# Designing a minibinder for a Kurthia PH domain protein

This site on a bacterial PH domain protein from Kurthia poses a mixed chemical problem. Across a helix and neighbouring strands, aromatic and aliphatic side chains lie among charged and polar ones. A binder has to cover the oily surfaces without leaving charges cut off from both water and a partner.

Target sequence: MDIYAQEALYKTLLPHEKIEYSLNGLHADEKMNRLFKCSTLVAATTEHIYLCMTDDESYQIRSISYEQIEAIYQRNRVLSGREIIILTKNKRYSISHIEEANLHHFMQFVQSAWKKKSAYRLFQEQESEETGA

Starting design, a 66-residue helical minibinder: HPPLSTDEEVIAAYSRLQDVLVNGGDGKDAAGEIASLIDELIAAKPLSEKRKARARKLKDRILNDN

Predicted complex (target, then binder):
Amino acid sequence: MDIYAQEALYKTLLPHEKIEYSLNGLHADEKMNRLFKCSTLVAATTEHIYLCMTDDESYQIRSISYEQIEAIYQRNRVLSGREIIILTKNKRYSISHIEEANLHHFMQFVQSAWKKKSAYRLFQEQESEETGA
Amino acid sequence: HPPLSTDEEVIAAYSRLQDVLVNGGDGKDAAGEIASLIDELIAAKPLSEKRKARARKLKDRILNDN
Repeated sequence: MDIYAQEALYKTLLPHEKIEYSLNGLHADEKMNRLFKCSTLVAATTEHIYLCMTDDESYQIRSISYEQIEAIYQRNRVLSGREIIILTKNKRYSISHIEEANLHHFMQFVQSAWKKKSAYRLFQEQESEETGA
Repeated sequence: HPPLSTDEEVIAAYSRLQDVLVNGGDGKDAAGEIASLIDELIAAKPLSEKRKARARKLKDRILNDN
């Protein structure tokens, strides 16, 4: 990842957010109508998973809050290698060709953050519609 | 086997589902365990029919993705 994309990611973080784990992989954003997957840095904080996609000196950053996530899982496929799938209510994010070095610790971290933020709400109605009670 | 009947049971089942999803299961039976855990959630007494429909959709999204 080039230095401009890294700087843009750091500016996107919330004031107290730190990148705790990161991975490199390939991702294609359907909204950009791309035929090829881009080099993608997947960065996990305690609040979000960020996808920082770079392509020919441009970049795009997506932010996925853990509250939006219905499932995160991994799989291994012959053509795509190691893959992480993130499901939100209306979107599916696939990051493929992931290098294995940090995958286990990354997944343990995101599971813990995910459980803290949204594990219960997916399958239960909101209790008093966002009251502070 | 009786359906899940308390919020604590639902939380535990969902937590186990997250464990299996994140770790890819302990081997050959991961898809079966995922299906069984989601079926427990679909049958759970504390979940509304709207939430159960979301669980059925989630089951399809995960299992048919393979």

All structures and binding effects described here are computed, not measured. Each mutant is made from the working design, the best variant so far, and compared with it. Mutations always refer to the binder.

## Q18Y

What happens when glutamine 18 in helix 1 becomes tyrosine?

Result: Predicted affinity falls. The binder's Gln18 rests against the target's Trp114 and Lys115, and with tyrosine there is no reliable bound structure. The rigid ring may fit poorly where a slender amide lay.

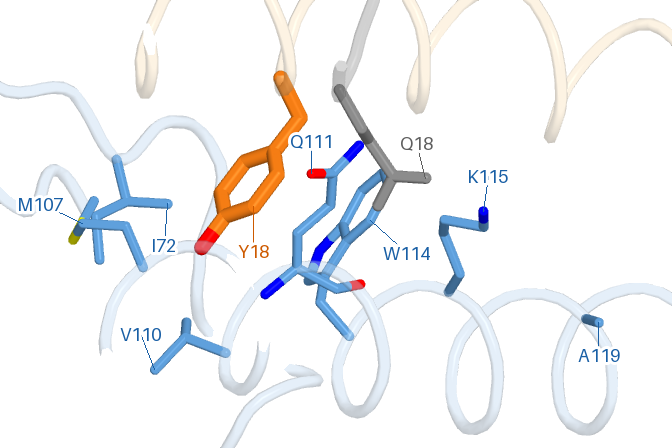
Q18Y near the target's Trp114 and Lys115, with the old side chain gray, the new one orange and target residues blue. Dashes in these pictures mark polar contacts in a single prediction; the text goes by what most predictions agree on, which may be fewer bonds.

## R61S

How does the design fare with serine replacing arginine 61 in helix 3?

Result: The modelled interaction gets weaker. The binder's Arg61 forms a salt bridge with the target's Glu70, lies against its Leu87 and hydrogen-bonds to its backbone at Thr88 and Lys91. The mutant's placement is uncertain, but a short, neutral serine probably cannot reach these partners.

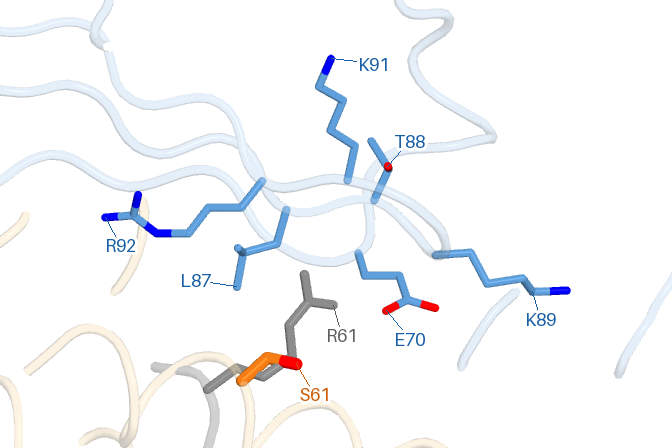
R61S with the target's Glu70, Leu87, Thr88 and Lys91.

## V22Y

What does tyrosine do in place of valine 22 in helix 1?

Result: This mutant is a poorer predicted binder. The binder's Val22 nestles against the target's Met107 and Gln111, while its backbone hydrogen-bonds to the target's Gln74. No dependable complex emerges with tyrosine, which may be too large for the space.

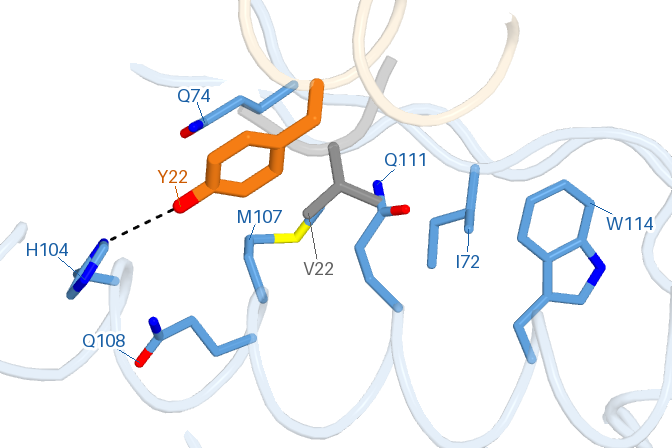
V22Y beside the target's Gln74, Met107 and Gln111.

## L47Y

Does it matter if leucine 47, in a loop, becomes tyrosine?

Result: Predicted affinity drops. The binder's Leu47 makes a hydrophobic contact with the target's Phe123. An aromatic ring could in principle do likewise, but the mutant cannot be positioned with confidence, so the cause remains unclear.

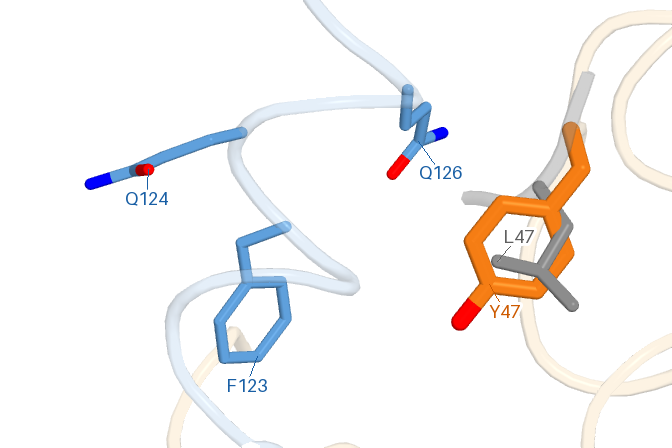
L47Y near the target's Phe123 and Gln124.

## D65W

What follows from exchanging aspartate 65, in the C-terminal loop, for tryptophan?

Result: The modelled interaction weakens, and the starting sequence remains the working design. The binder's Asp65 forms salt bridges with the target's Arg75 and Arg92 and a hydrogen bond with its Tyr73. How the mutant sits is unresolved, but losing the negative charge between those arginines is a likely cost.

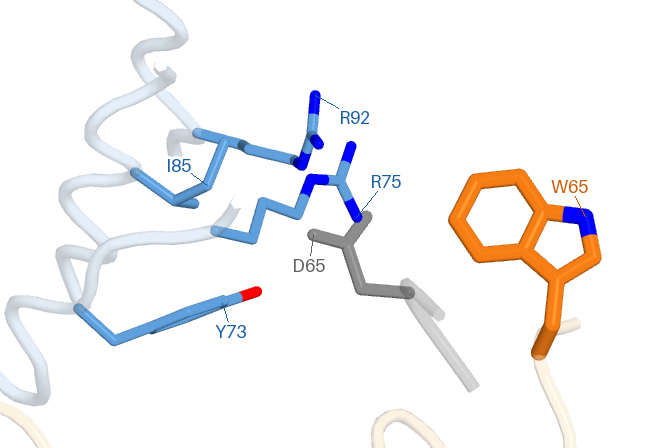
D65W laid onto the earlier design's pose, with the target's Tyr73, Arg75 and Arg92.

## D7K

What if the charge at position 7 in helix 1 is reversed, from aspartate to lysine?

Result: Predicted affinity rises sharply, and D7K enters the working design. The binder's Asp7 only grazes the target's Gln124, whereas Lys7 lies against the target's Phe123. Lysine's long hydrocarbon stem can cover an aromatic ring in a way that aspartate cannot, which may contribute to the gain.

Elsewhere, the binder's Arg51 gains contact with the target's Arg121. The binder's Tyr14 leaves the target's Phe123, and its Arg61 loses the salt bridge to the target's Glu70, so an improvement need not preserve every contact.

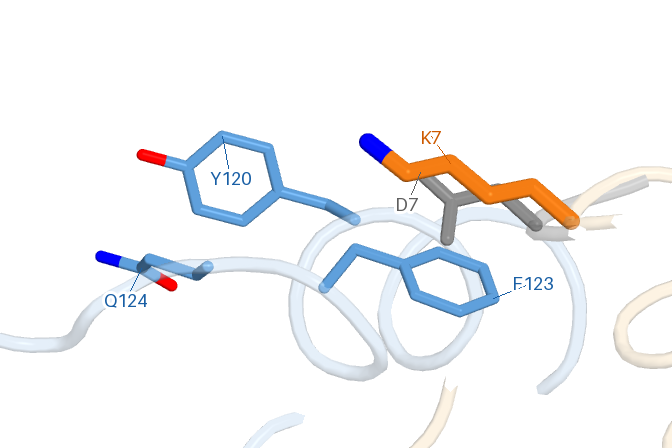
D7K with the target's Tyr120, Phe123 and Gln124.

## I38M

How does methionine compare with isoleucine at position 38 in helix 2?

Result: Predicted affinity is about the same, and the mutation is not kept. Neither side chain has a lasting contact with the target, which fits a neutral exchange of hydrophobic residues. The binder's Arg51 loses its packing against the target's Arg121 at no evident cost.

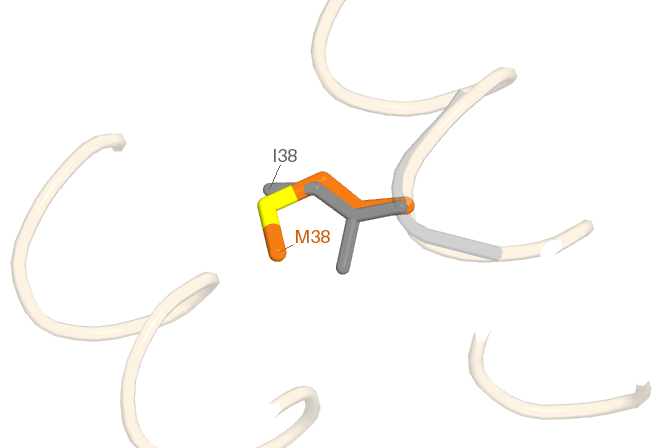
I38M, with no target residue near enough to be drawn.

## L58Y

What is the effect of tyrosine instead of leucine 58 in helix 3?

Result: The mutant is a far poorer predicted binder. The binder's Leu58 sits against the target's Glu70, and the replacement yields no trustworthy arrangement of the complex. A plausible reading is that the larger ring crowds this part of the target's strand.

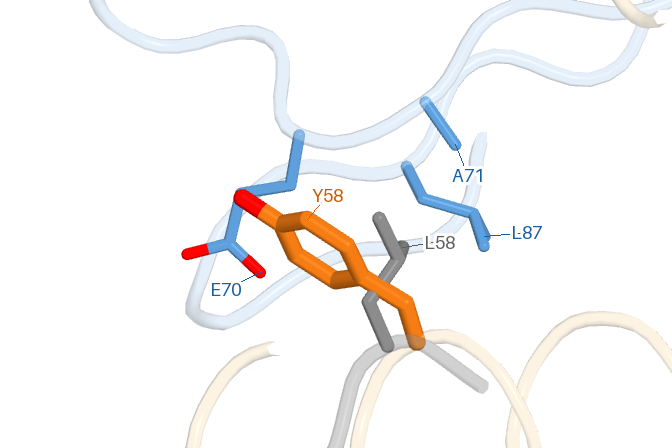
L58Y beside the target's Glu70, Ala71 and Leu87.

## Q18D

How does a short, acidic aspartate fare at position 18 in helix 1?

Result: Predicted affinity falls steeply. In the working design, Gln18 touches the target's Trp114 and Lys115 and also hydrogen-bonds to its Ser118. The mutant has no well-defined binding geometry. Since tyrosine also fares poorly, the position seems to depend on glutamine's particular reach and neutral amide.

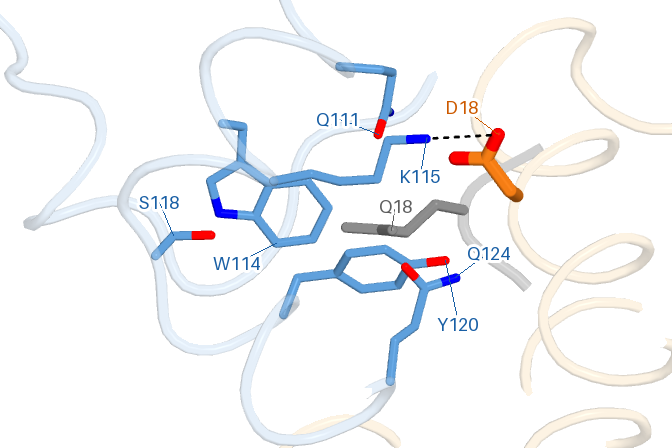
Q18D with the target's Trp114, Lys115 and Ser118.

## G27V

What happens when glycine 27 in helix 2 becomes valine?

Result: The modelled interaction gets stronger, and G27V is carried forward with D7K. The binder's Gly27 has no persistent target contact. Val27 leans on the target's Tyr73 and makes a backbone-to-backbone hydrogen bond with its Gln74, suggesting that the added hydrophobic group helps seat this segment on the strand.

Nearby, the binder's Asp26 now touches the target's Arg75 and hydrogen-bonds to its Asn76 backbone, and the binder's Asn23 bonds to the target's Gln111. Packing between the binder's Arg51 and the target's Arg121 is lost.

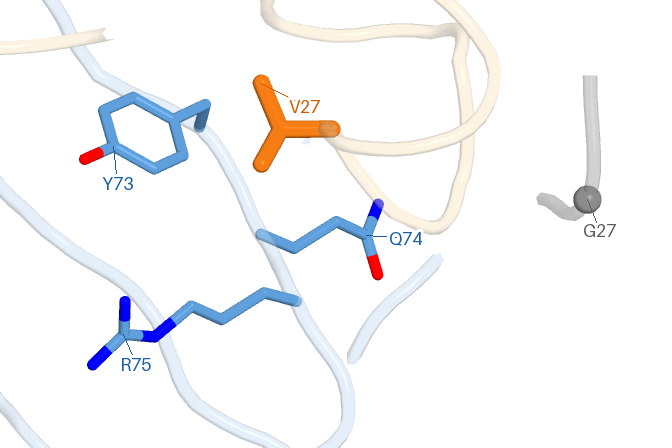
G27V, with the old binder laid onto the new pose, beside the target's Tyr73, Gln74 and Arg75.

## G24A

What does one added methyl group do, turning loop glycine 24 into alanine?

Result: This is a better predicted binder, so G24A joins the working design. Glycine makes no steady contact, and alanine merely brushes the target's Gln74, too little to explain the gain. Alanine restricts backbone freedom and may steady the loop.

Farther away, the binder's Ile62 gains contact with the target's Ala71 and Tyr73. The binder's Tyr14 stops touching the target's Ser118, and its Asn23 and Asn66 lose hydrogen bonds to the target's Gln111 and Tyr73, respectively.

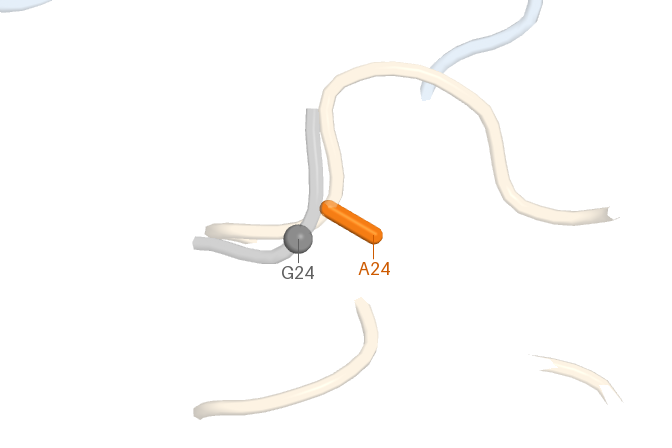
G24A, with no target residue close enough to show.

## V22I

How does isoleucine, one carbon larger than valine, do at position 22 in helix 1?

Result: The modelled interaction is essentially unchanged, and valine stays. Both residues touch the target's Met107, Gln111 and Trp114 and keep the backbone hydrogen bond to its Gln74, so a modest aliphatic enlargement appears tolerated. The binder's Arg51 loses a salt bridge with the target's Glu127.

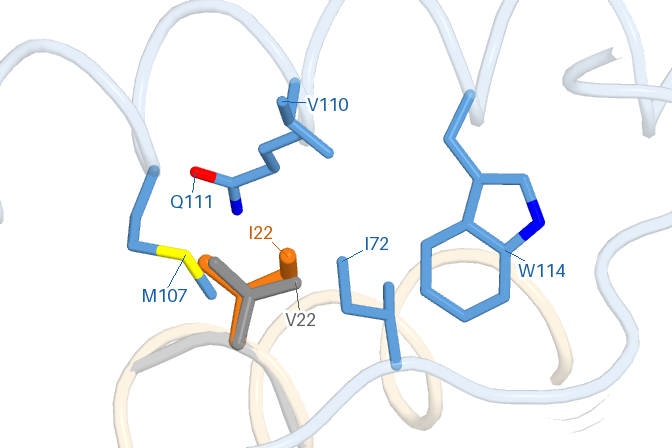
V22I among the target's Met107, Gln111 and Trp114.

## V10I

What about exchanging valine for isoleucine at position 10 in helix 1?

Result: Predicted affinity holds roughly level, and the working design is unchanged. The binder's Val10 touches the target's Phe123, while Ile10 has no consistent partner. The bridge from the binder's Arg51 to the target's Glu127 also goes, suggesting that neither contact is decisive.

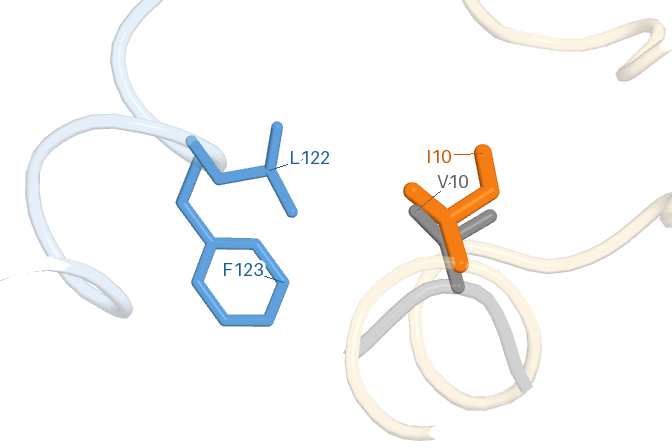
V10I near the target's Leu122 and Phe123.

## D19N

What changes when aspartate 19 in helix 1 becomes neutral asparagine?

Result: The mutant is a comparable predicted binder and is not adopted. The binder's Asp19 hydrogen-bonds to the target's Gln111 and forms a salt bridge with its Lys115. Asparagine hydrogen-bonds to both, which apparently makes up for the missing charge.

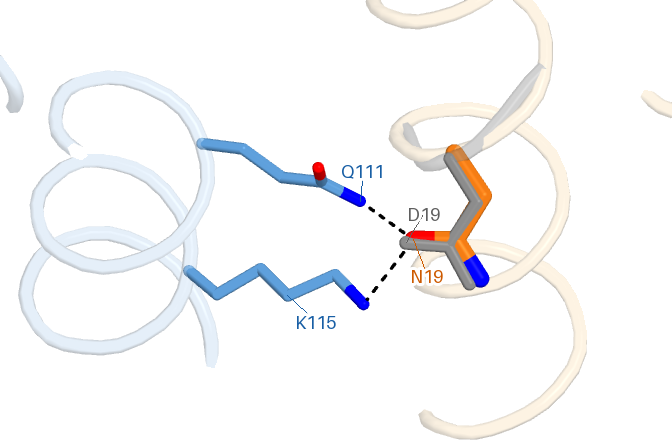
D19N with the target's Gln111 and Lys115.

## Q18D in a different background

How does aspartate 18 fare once the working design includes G27V and G24A?

Result: The modelled interaction again gets much weaker. Aspartate keeps glutamine's contact with the target's Trp114 but loses those with its Lys115 and Ser118, probably because it is shorter and cannot donate a hydrogen bond.

Along helix 1, the binder's Val10, Tyr14 and Ser15 lose their respective contacts with the target's Phe123, Leu122 and Lys115. A new salt bridge and packing between the binder's Arg51 and the target's Glu125 do not compensate.

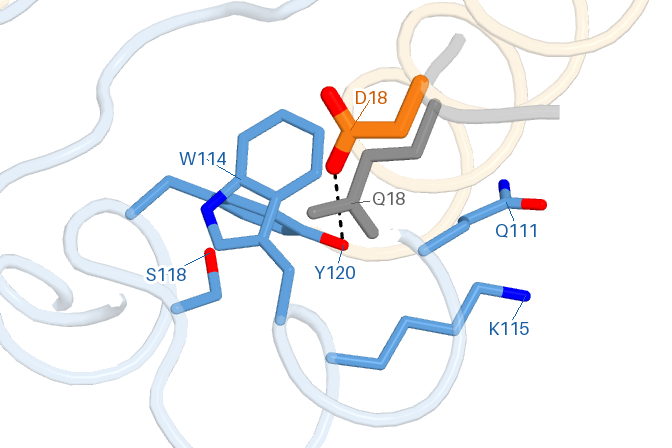
Q18D beside the target's Gln111, Trp114, Lys115 and Ser118.

## V22E

What does negatively charged glutamate do at position 22 in helix 1?

Result: Predicted affinity falls by a wide margin, so valine is retained. Glutamate still touches the target's Gln111 and gains a salt bridge with its Lys115, but gives up the packing against its Met107 and Trp114 and the backbone bond to its Gln74.

The binder's Ser15 and Asp19 also lose hydrogen bonds to the target's Lys115 and Gln111, respectively, although new bonds form elsewhere. The charge pair seems a poor trade for the hydrophobic fit.

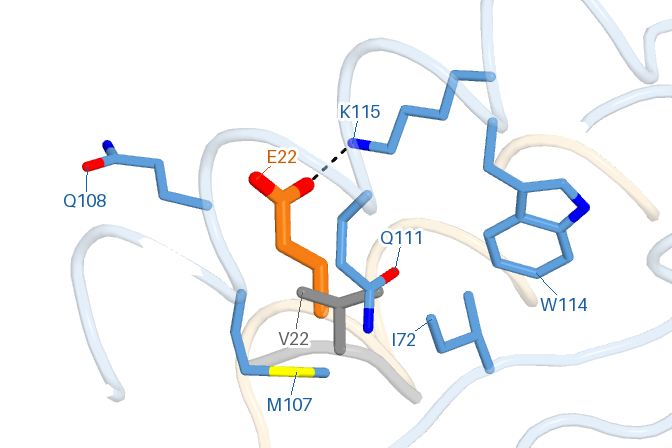
V22E with the target's Met107, Gln111, Trp114 and Lys115.

## What this target wants from a binder

The best design overall is D7K+G27V+G24A, a far better predicted binder than the start, with a confidently modelled interface.

Final sequence: HPPLSTKEEVIAAYSRLQDVLVNAGDVKDAAGEIASLIDELIAAKPLSEKRKARARKLKDRILNDN

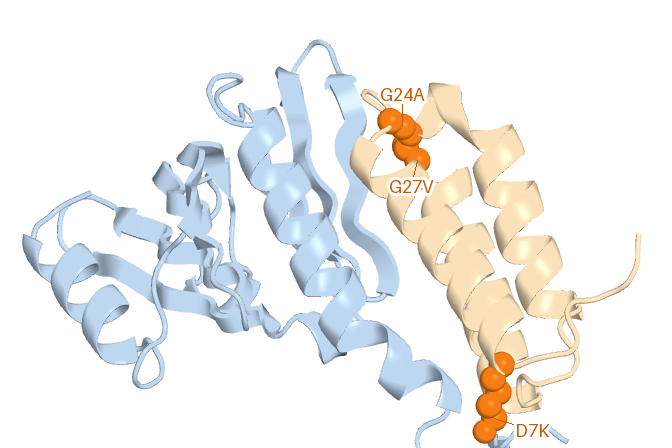
The whole final complex, with the target pale blue, the binder pale orange and side chains that differ from the start as orange spheres.

Along the target's helix, the predictions favor glutamine at binder position 18, against the target's Trp114, Lys115 and Ser118, and a compact aliphatic residue, valine or isoleucine, at 22. Binder position 19 accepts either aspartate or asparagine for hydrogen bonding. Around the target's Phe123, they favor lysine over aspartate at binder position 7 and leucine over tyrosine at 47.

Along the target's strands, the predictions favor alanine at binder position 24 and valine at 27 over glycine, with the valine against the target's Tyr73. They also favor keeping the binder's Leu58 and long, positive Arg61 beside the target's Glu70, where the salt bridge is present again in the final model, and its acidic Asp65 between the target's Arg75 and Arg92.

The substitutions to avoid, according to these models, are tyrosine at binder positions 18, 22, 47 and 58, tryptophan at 65, serine at 61, and acidic residues at 18 and 22, even with a target lysine close by.